The target is a glutaredoxin domain-containing protein from Kyrpidia.

Target sequence: MSYSVAVKDERPRVTLYTSSFCGKCRFAREFLNRLGIPFEEVPVYTPGVVEELLSRTGMMAAPTLRVGQDYVTGYDPGRFTLALIKNGWIEDKEDD

Starting minibinder sequence: SAEEERRRTLYNVIAYVYKEVKEKFEELMRKVKREGRDEAKYAGLLSSMIKRKLNAMIEKFKRGELTVEEAFEFKRSILRDMDRIVP

The predicted pose of the binder on its target:
């Protein structure tokens, strides 16, 4: 079969956890969009998410970025970048 | 186990509190807009109080000290303060 299978992206999924009273969530969205990173946006009050965030990070922070098994609580573009590099989404160009 | 069931219940109650506060926040911001009041001012006042009290609830949960009844008391306190902020 010669078909263009939607290439299964083997990079870990990216999730942005947000809330309605989150002043910095707009910046997090813009950051990911400028880098062309596909992501799912999930409200922090979604059932199951409260358990995830509290058990993995110890807080209910918004925004929180999840890349694979890595969590970044709060909007921090440097830490966002490092998580994305570690998980193969962007290149570390400083030493290339 | 009974402790695992208690924590699962608390996770669900916490999610419920957040959802109820979110819905009230959106309701009040629609009222602020409809009445021509300063949206940025009221969003800031509401958000500051909401975050402070929700964080206090979460810290109590982290110490193992939060009960279901206390979580509902946090919810009622937050909703009451929201009405006082946006009368």
């Amino acid at each position: 079969m010669s078909y263009s299978v939607a290439v299964k992206d083997e990079r870990p999924r990216v999730t942005l956890y947000t809330s309605s009273f989150c002043g910095k969530c707009r910046f997090a969205r813009e950051f990911l969009n400028r880098l062309g990173i596909p992501f799912e946006e999930v409200p922090v009050y979604t059932p199951g998410v409260v358990e995830e965030l509290l058990s993995r990070t110890g807080m209910m922070a918004a925004p929180t970025l999840r890349v694979g098994q890595d969590y970044v609580t709060g909007y921090d573009p440097g830490r966002f970048t490092l998580a994305l590099i570690k998980n193969g989404w962007i290149e570390d160009k400083e030493d290339d | 186990s009974a402790e695992e069931e208690r924590r699962r219940t608390l996770y669900n109650v916490i999610a419920y509190v957040y959802k109820e506060v979110k819905e009230k926040f959106e309701e009040l911001m629609r009222k602020v807009k409809r009445e021509g009041r300063d949206e940025a001012k009221y969003a800031g006042l509401l958000s500051s109080m909401i975050k402070r009290k929700l964080n206090a609830m979460i810290e109590k949960f982290k110490r193992g000290e939060l009960t279901v009844e206390e979580a509902f008391e946090f919810k009622r306190s937050i909703l009451r303060d929201m009405d006082r902020i946006v009368p």

All structures and outcomes described here were predicted by computation, and none was checked in the laboratory.

The first round changed Lys51, in the binder's second helix, to Asn. The lysine only grazed Phe21, in a target loop. The result was a large predicted gain, and this design became the current lead. Asn51 formed a hydrogen bond to the backbone of target Phe21. A neutral amide probably suited this spot beside an aromatic residue better than a long, charged side chain did.

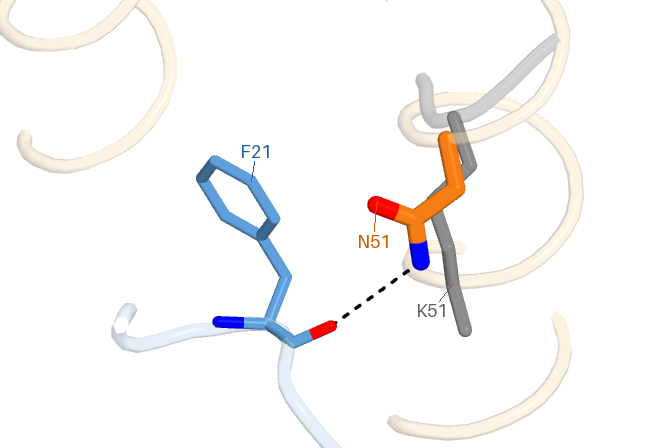
Lys51 to Asn beside target Phe21, with the old side chain in gray, the new one in orange and the target in blue. The close-ups each come from a single predicted structure, whose polar contacts are dashed; only those that persist from model to model count as bonds in the text.

Next, Ala43 to Phe altered a position in the same helix that had no steady contact with the target. The replacement was predicted to improve binding and was kept. The new ring lay against target Phe21, Cys22 and Gly23, while binder Glu26 gained packing against target Ser20. The larger side chain apparently covered loop surface that alanine could not reach.

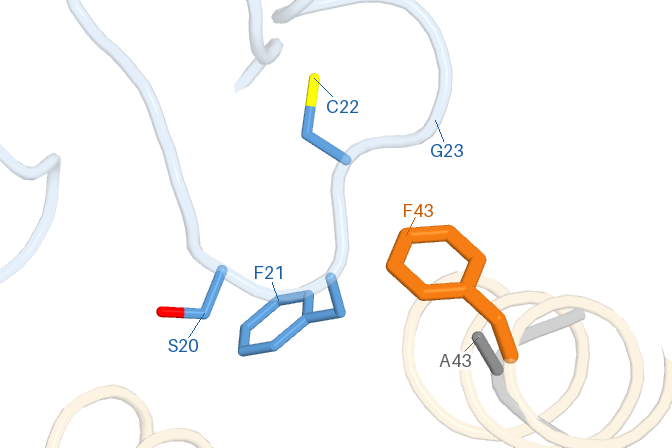
Ala43 to Phe, with target Ser20, Phe21, Cys22 and Gly23.

In the binder's first helix, Tyr18 rested against target Phe21, Val44 and Met60. Changing Tyr18 to Met reduced predicted binding, so the tyrosine stayed. Methionine still reached target Met60 and picked up Tyr45, but gave up Phe21 and Val44. A slender, flexible chain seemed less able than a broad ring to bridge these hydrophobic residues.

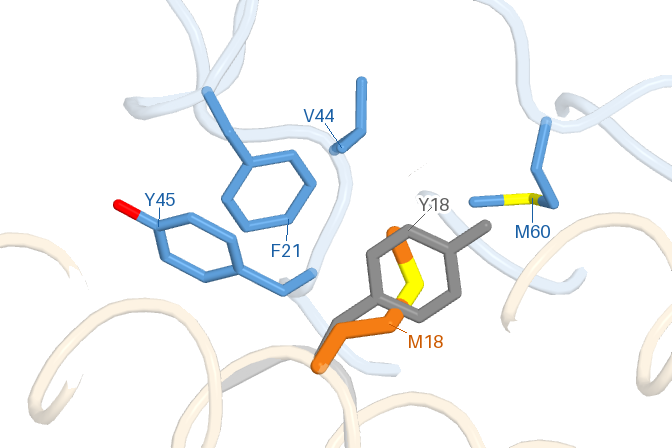
Tyr18 to Met, with target Phe21, Val44, Tyr45 and Met60.

The fourth round took Tyr11 to Lys. This first-helix tyrosine lay across Val50, Glu51 and Leu54 on a target helix. The variant underperformed the current lead in silico by a wide margin and was dropped. Lysine touched target Glu51 and formed a salt bridge with it, but the contacts with Val50 and Leu54 disappeared, and binder Ile14 also lost its hold on target Val50. An ion pair was likely poor compensation for uncovering this nonpolar patch.

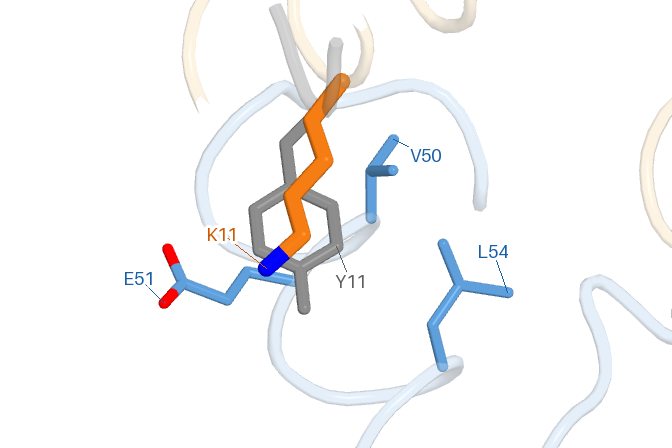
Tyr11 to Lys, with target Val50, Glu51 and Leu54.

Further along the first helix, Lys22 leaned on target Tyr45. With Lys22 to Asp, predicted binding improved, and the variant took over as the current lead. Aspartate kept the Tyr45 contact, nestled against target Ser20 and hydrogen-bonded to both its side chain and its backbone. Binder Ala15 also came to touch Tyr45, although binder Asn51 lost its hydrogen bond to the target. A short carboxylate is a good acceptor for hydroxyl and backbone NH groups, which plausibly explained the net gain.

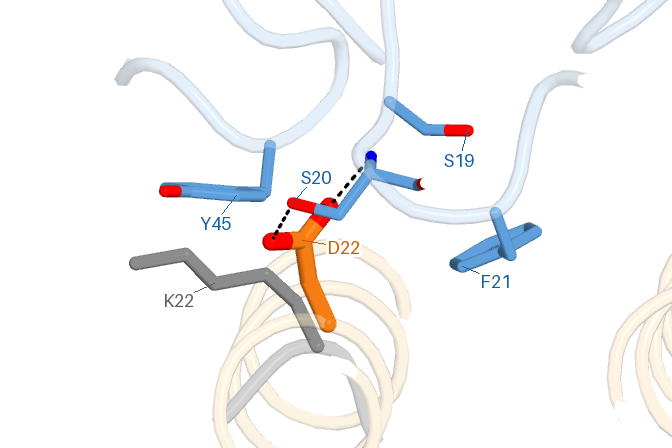
Lys22 to Asp, with target Ser19, Ser20, Phe21 and Tyr45.

The binder's Leu54, in the second helix, touched target Phe21. Shortening Leu54 to Val left predicted binding essentially unchanged, and leucine was retained. Valine made no steady contact with the target, while binder Asn51 settled against Phe21. The leucine contact may have been worth little, or the neighboring residue may have made up for it.

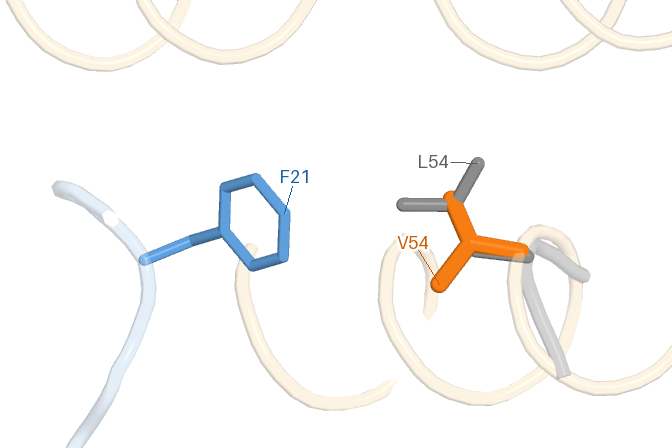
Binder Leu54 to Val, near target Phe21.

Round seven tried Tyr18 to Glu, at the binder position spanning target Phe21, Val44 and Met60. This design ranked lower and was set aside. Glutamate held on to Met60 alone. Binder Val21 also lost contact with target Phe21, though binder Asn51 gained it. As with methionine, the likely cost was the missing ring, here with the possible added burden of a charge in nonpolar surroundings.

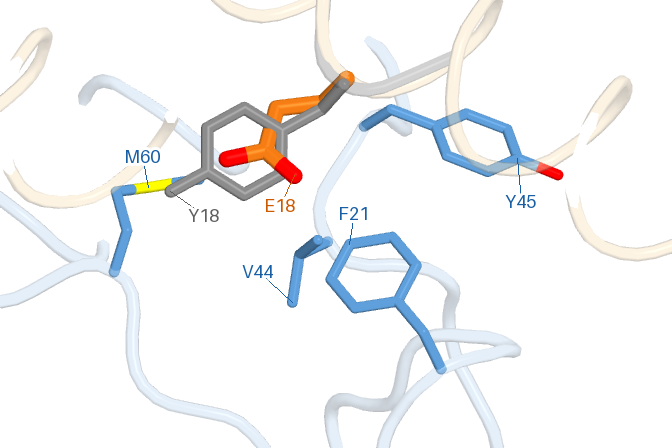
Tyr18 to Glu, with target Phe21, Val44, Tyr45 and Met60.

Asp22 to Phe then replaced the binder residue that hydrogen-bonded to target Ser20 and touched Tyr45. A large predicted loss followed, and aspartate remained. Phenylalanine still met both target residues, but it could not form the hydrogen bonds, and binder Ala15 lost contact with Tyr45. Together with the lysine comparison, this suggested that the site rewarded a compact hydrogen-bond acceptor more than bulk.

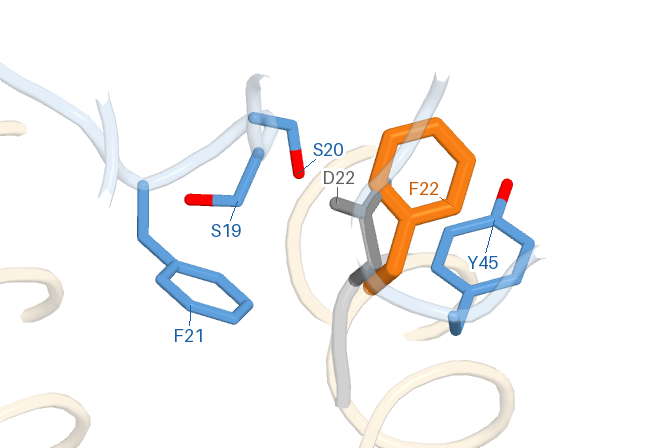
Asp22 to Phe, with target Ser19, Ser20, Phe21 and Tyr45.

Ile14, in the binder's first helix, sat against target Val50. Ile14 to Leu ranked about level with the current lead and was not adopted. Leucine made the same contact, so the position appeared to accept either branching pattern in a hydrophobic side chain of this size.

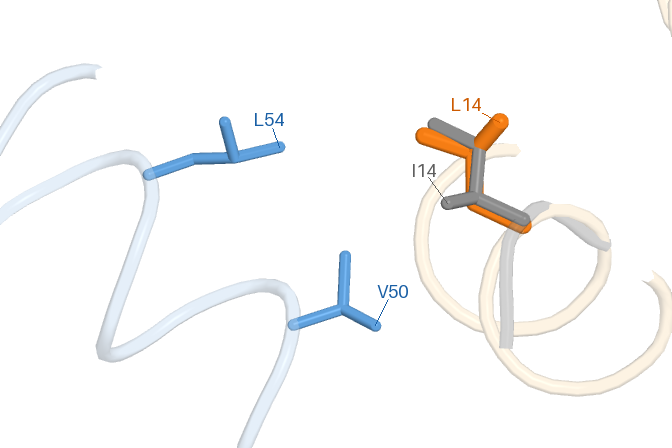
Ile14 to Leu, with target Val50 and Leu54.

The tenth round returned to the binder leucine touching target Phe21, with Leu54 to Ile. There was no appreciable predicted gain or loss, and the current lead stood. Like valine, isoleucine had no steady target contact. This time no other contact was gained, which strengthened the inference that the leucine added little to the interface.

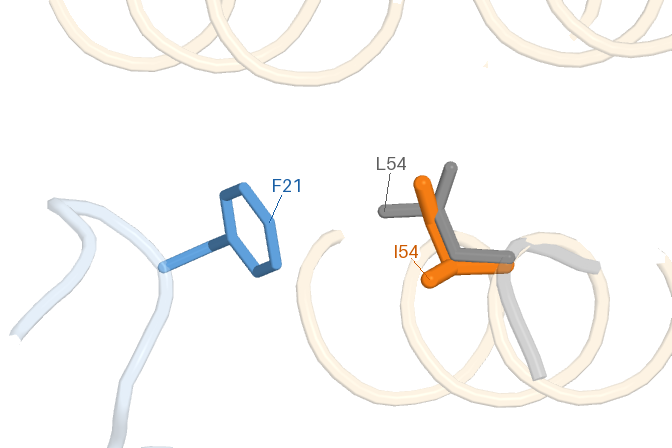
Binder Leu54 to Ile, near target Phe21.

Ala15 to Thr enlarged a small first-helix residue that abutted target Tyr45. Predicted binding hardly moved, so alanine was kept. Threonine touched the same tyrosine, and its added methyl and hydroxyl groups apparently found no new partner.

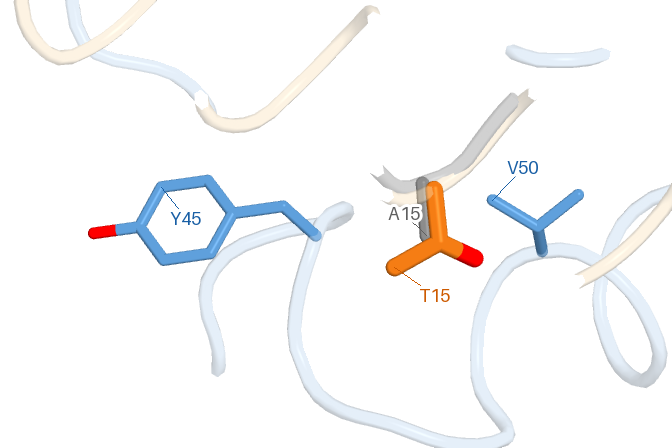
Ala15 to Thr, with target Tyr45 and Val50.

In the current lead, binder Asn51 only brushed target Phe21. The replacement Asn51 to Gln performed about equally in silico and was not carried forward. Glutamine lay more fully against Phe21, and binder Ser47 traded its packing on that residue for a hydrogen bond to its backbone. Since either amide served, and the asparagine's own hydrogen bond had already gone, the first round's gain may have owed as much to removing lysine as to that bond.

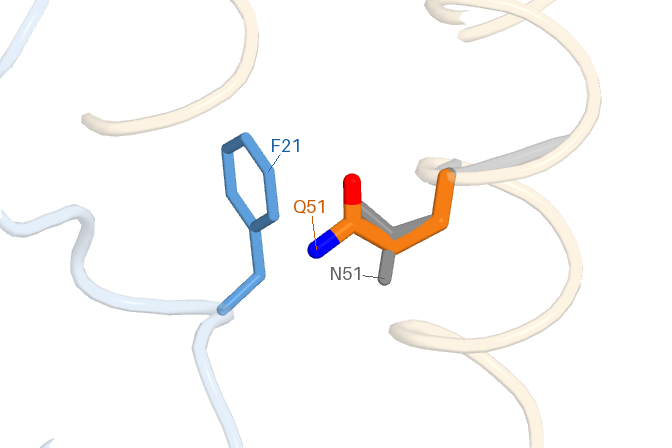
Asn51 to Gln, beside target Phe21.

From the first helix, the binder's Val21 also contacted the target's Phe21. Trimming Val21 to Ala made no real difference to predicted binding, and valine stayed. Alanine scarcely reached the target residue, while binder Asn51 gained contact with it. With so many binder side chains around Phe21, this small one was probably dispensable.

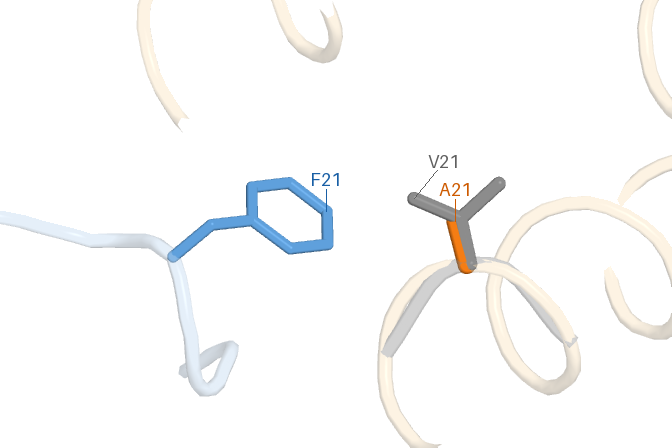
Binder Val21 to Ala, beside target Phe21.

Another neighbor of target Phe21 was Ile50, in the binder's second helix. Ile50 to Val ranked much the same as the current lead, which was retained. Valine preserved the contact, suggesting that the extra carbon of isoleucine was not needed there.

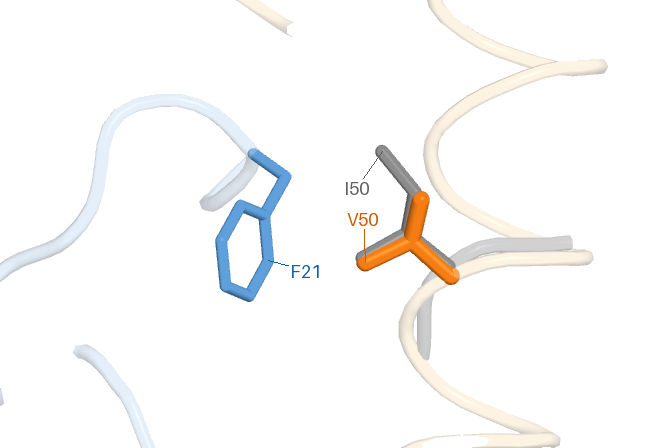
Binder Ile50 to Val, beside target Phe21.

Lys19 to Leu removed a charge from a first-helix residue lying against target Tyr45. Predicted binding was practically unchanged, and the replacement was not kept. Leucine rested on the same tyrosine. The contact presumably relied on the hydrocarbon portion that both side chains offer.

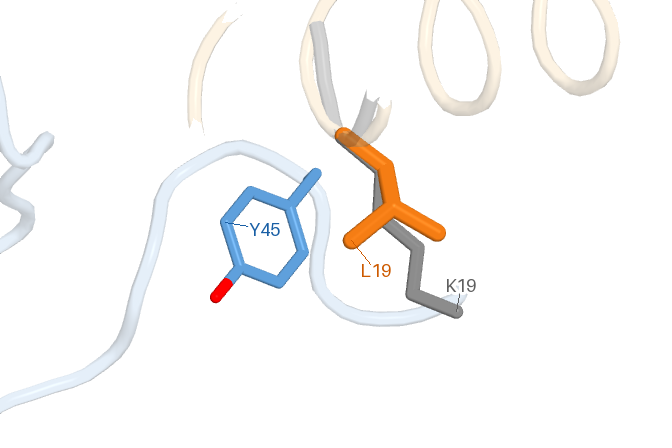
Lys19 to Leu, beside target Tyr45.

In the binder's second helix, Lys62 formed a hydrogen bond to the backbone of Gly58 in a target loop. Lys62 to Leu was predicted neither to improve nor to impair binding noticeably, so lysine remained. Leucine lost the bond and made only glancing contact with Gly58. A bond from a flexible lysine, in likely competition with water, may have contributed little.

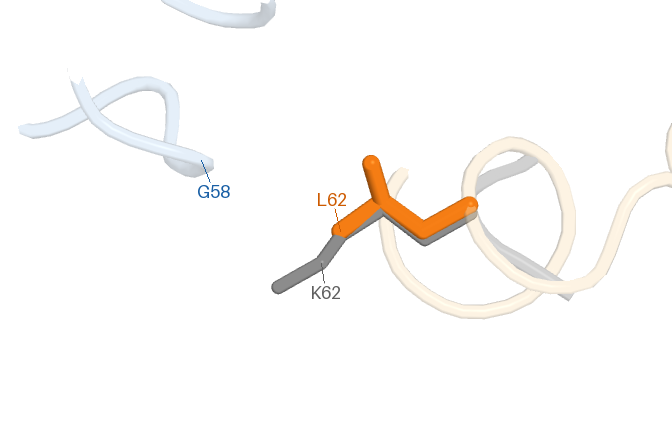
Lys62 to Leu, beside target Gly58.

The best design overall was the one reached in round five, carrying Lys51 to Asn, Ala43 to Phe and Lys22 to Asp. It far outperformed the starting design in silico, and its interface was predicted with confidence.

Final sequence: SAEEERRRTLYNVIAYVYKEVDEKFEELMRKVKREGRDEAKYFGLLSSMINRKLNAMIEKFKRGELTVEEAFEFKRSILRDMDRIVP

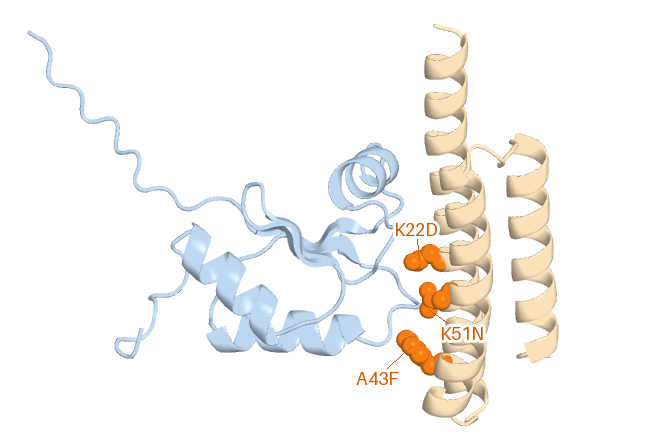
The final complex, with the target in pale blue, the binder in pale orange and the side chains that differ from the start as orange spheres.

For this target, the predictions favored aromatic side chains at three binder positions. Tyr11 covered the helical patch of target Val50, Glu51 and Leu54, Tyr18 bridged target Phe21, Val44 and Met60, and Phe43 lay along the target loop from Phe21 to Gly23. They also favored a short hydrogen-bond acceptor, Asp, at binder position 22 facing target Ser20, and a neutral amide, Asn or Gln, at binder position 51 beside target Phe21. Binder positions 14, 15, 19, 21, 50, 54 and 62 tolerated the single replacements tried, most of them conservative.

The choices to avoid, on these predictions, were giving up the ring at binder position 11 or 18, even for a salt bridge at 11, placing a bulky ring at 22, and leaving lysine at 22 or 51. The preferred binder covered the target's nonpolar patches with broad rings and met its serine loop with a compact polar group.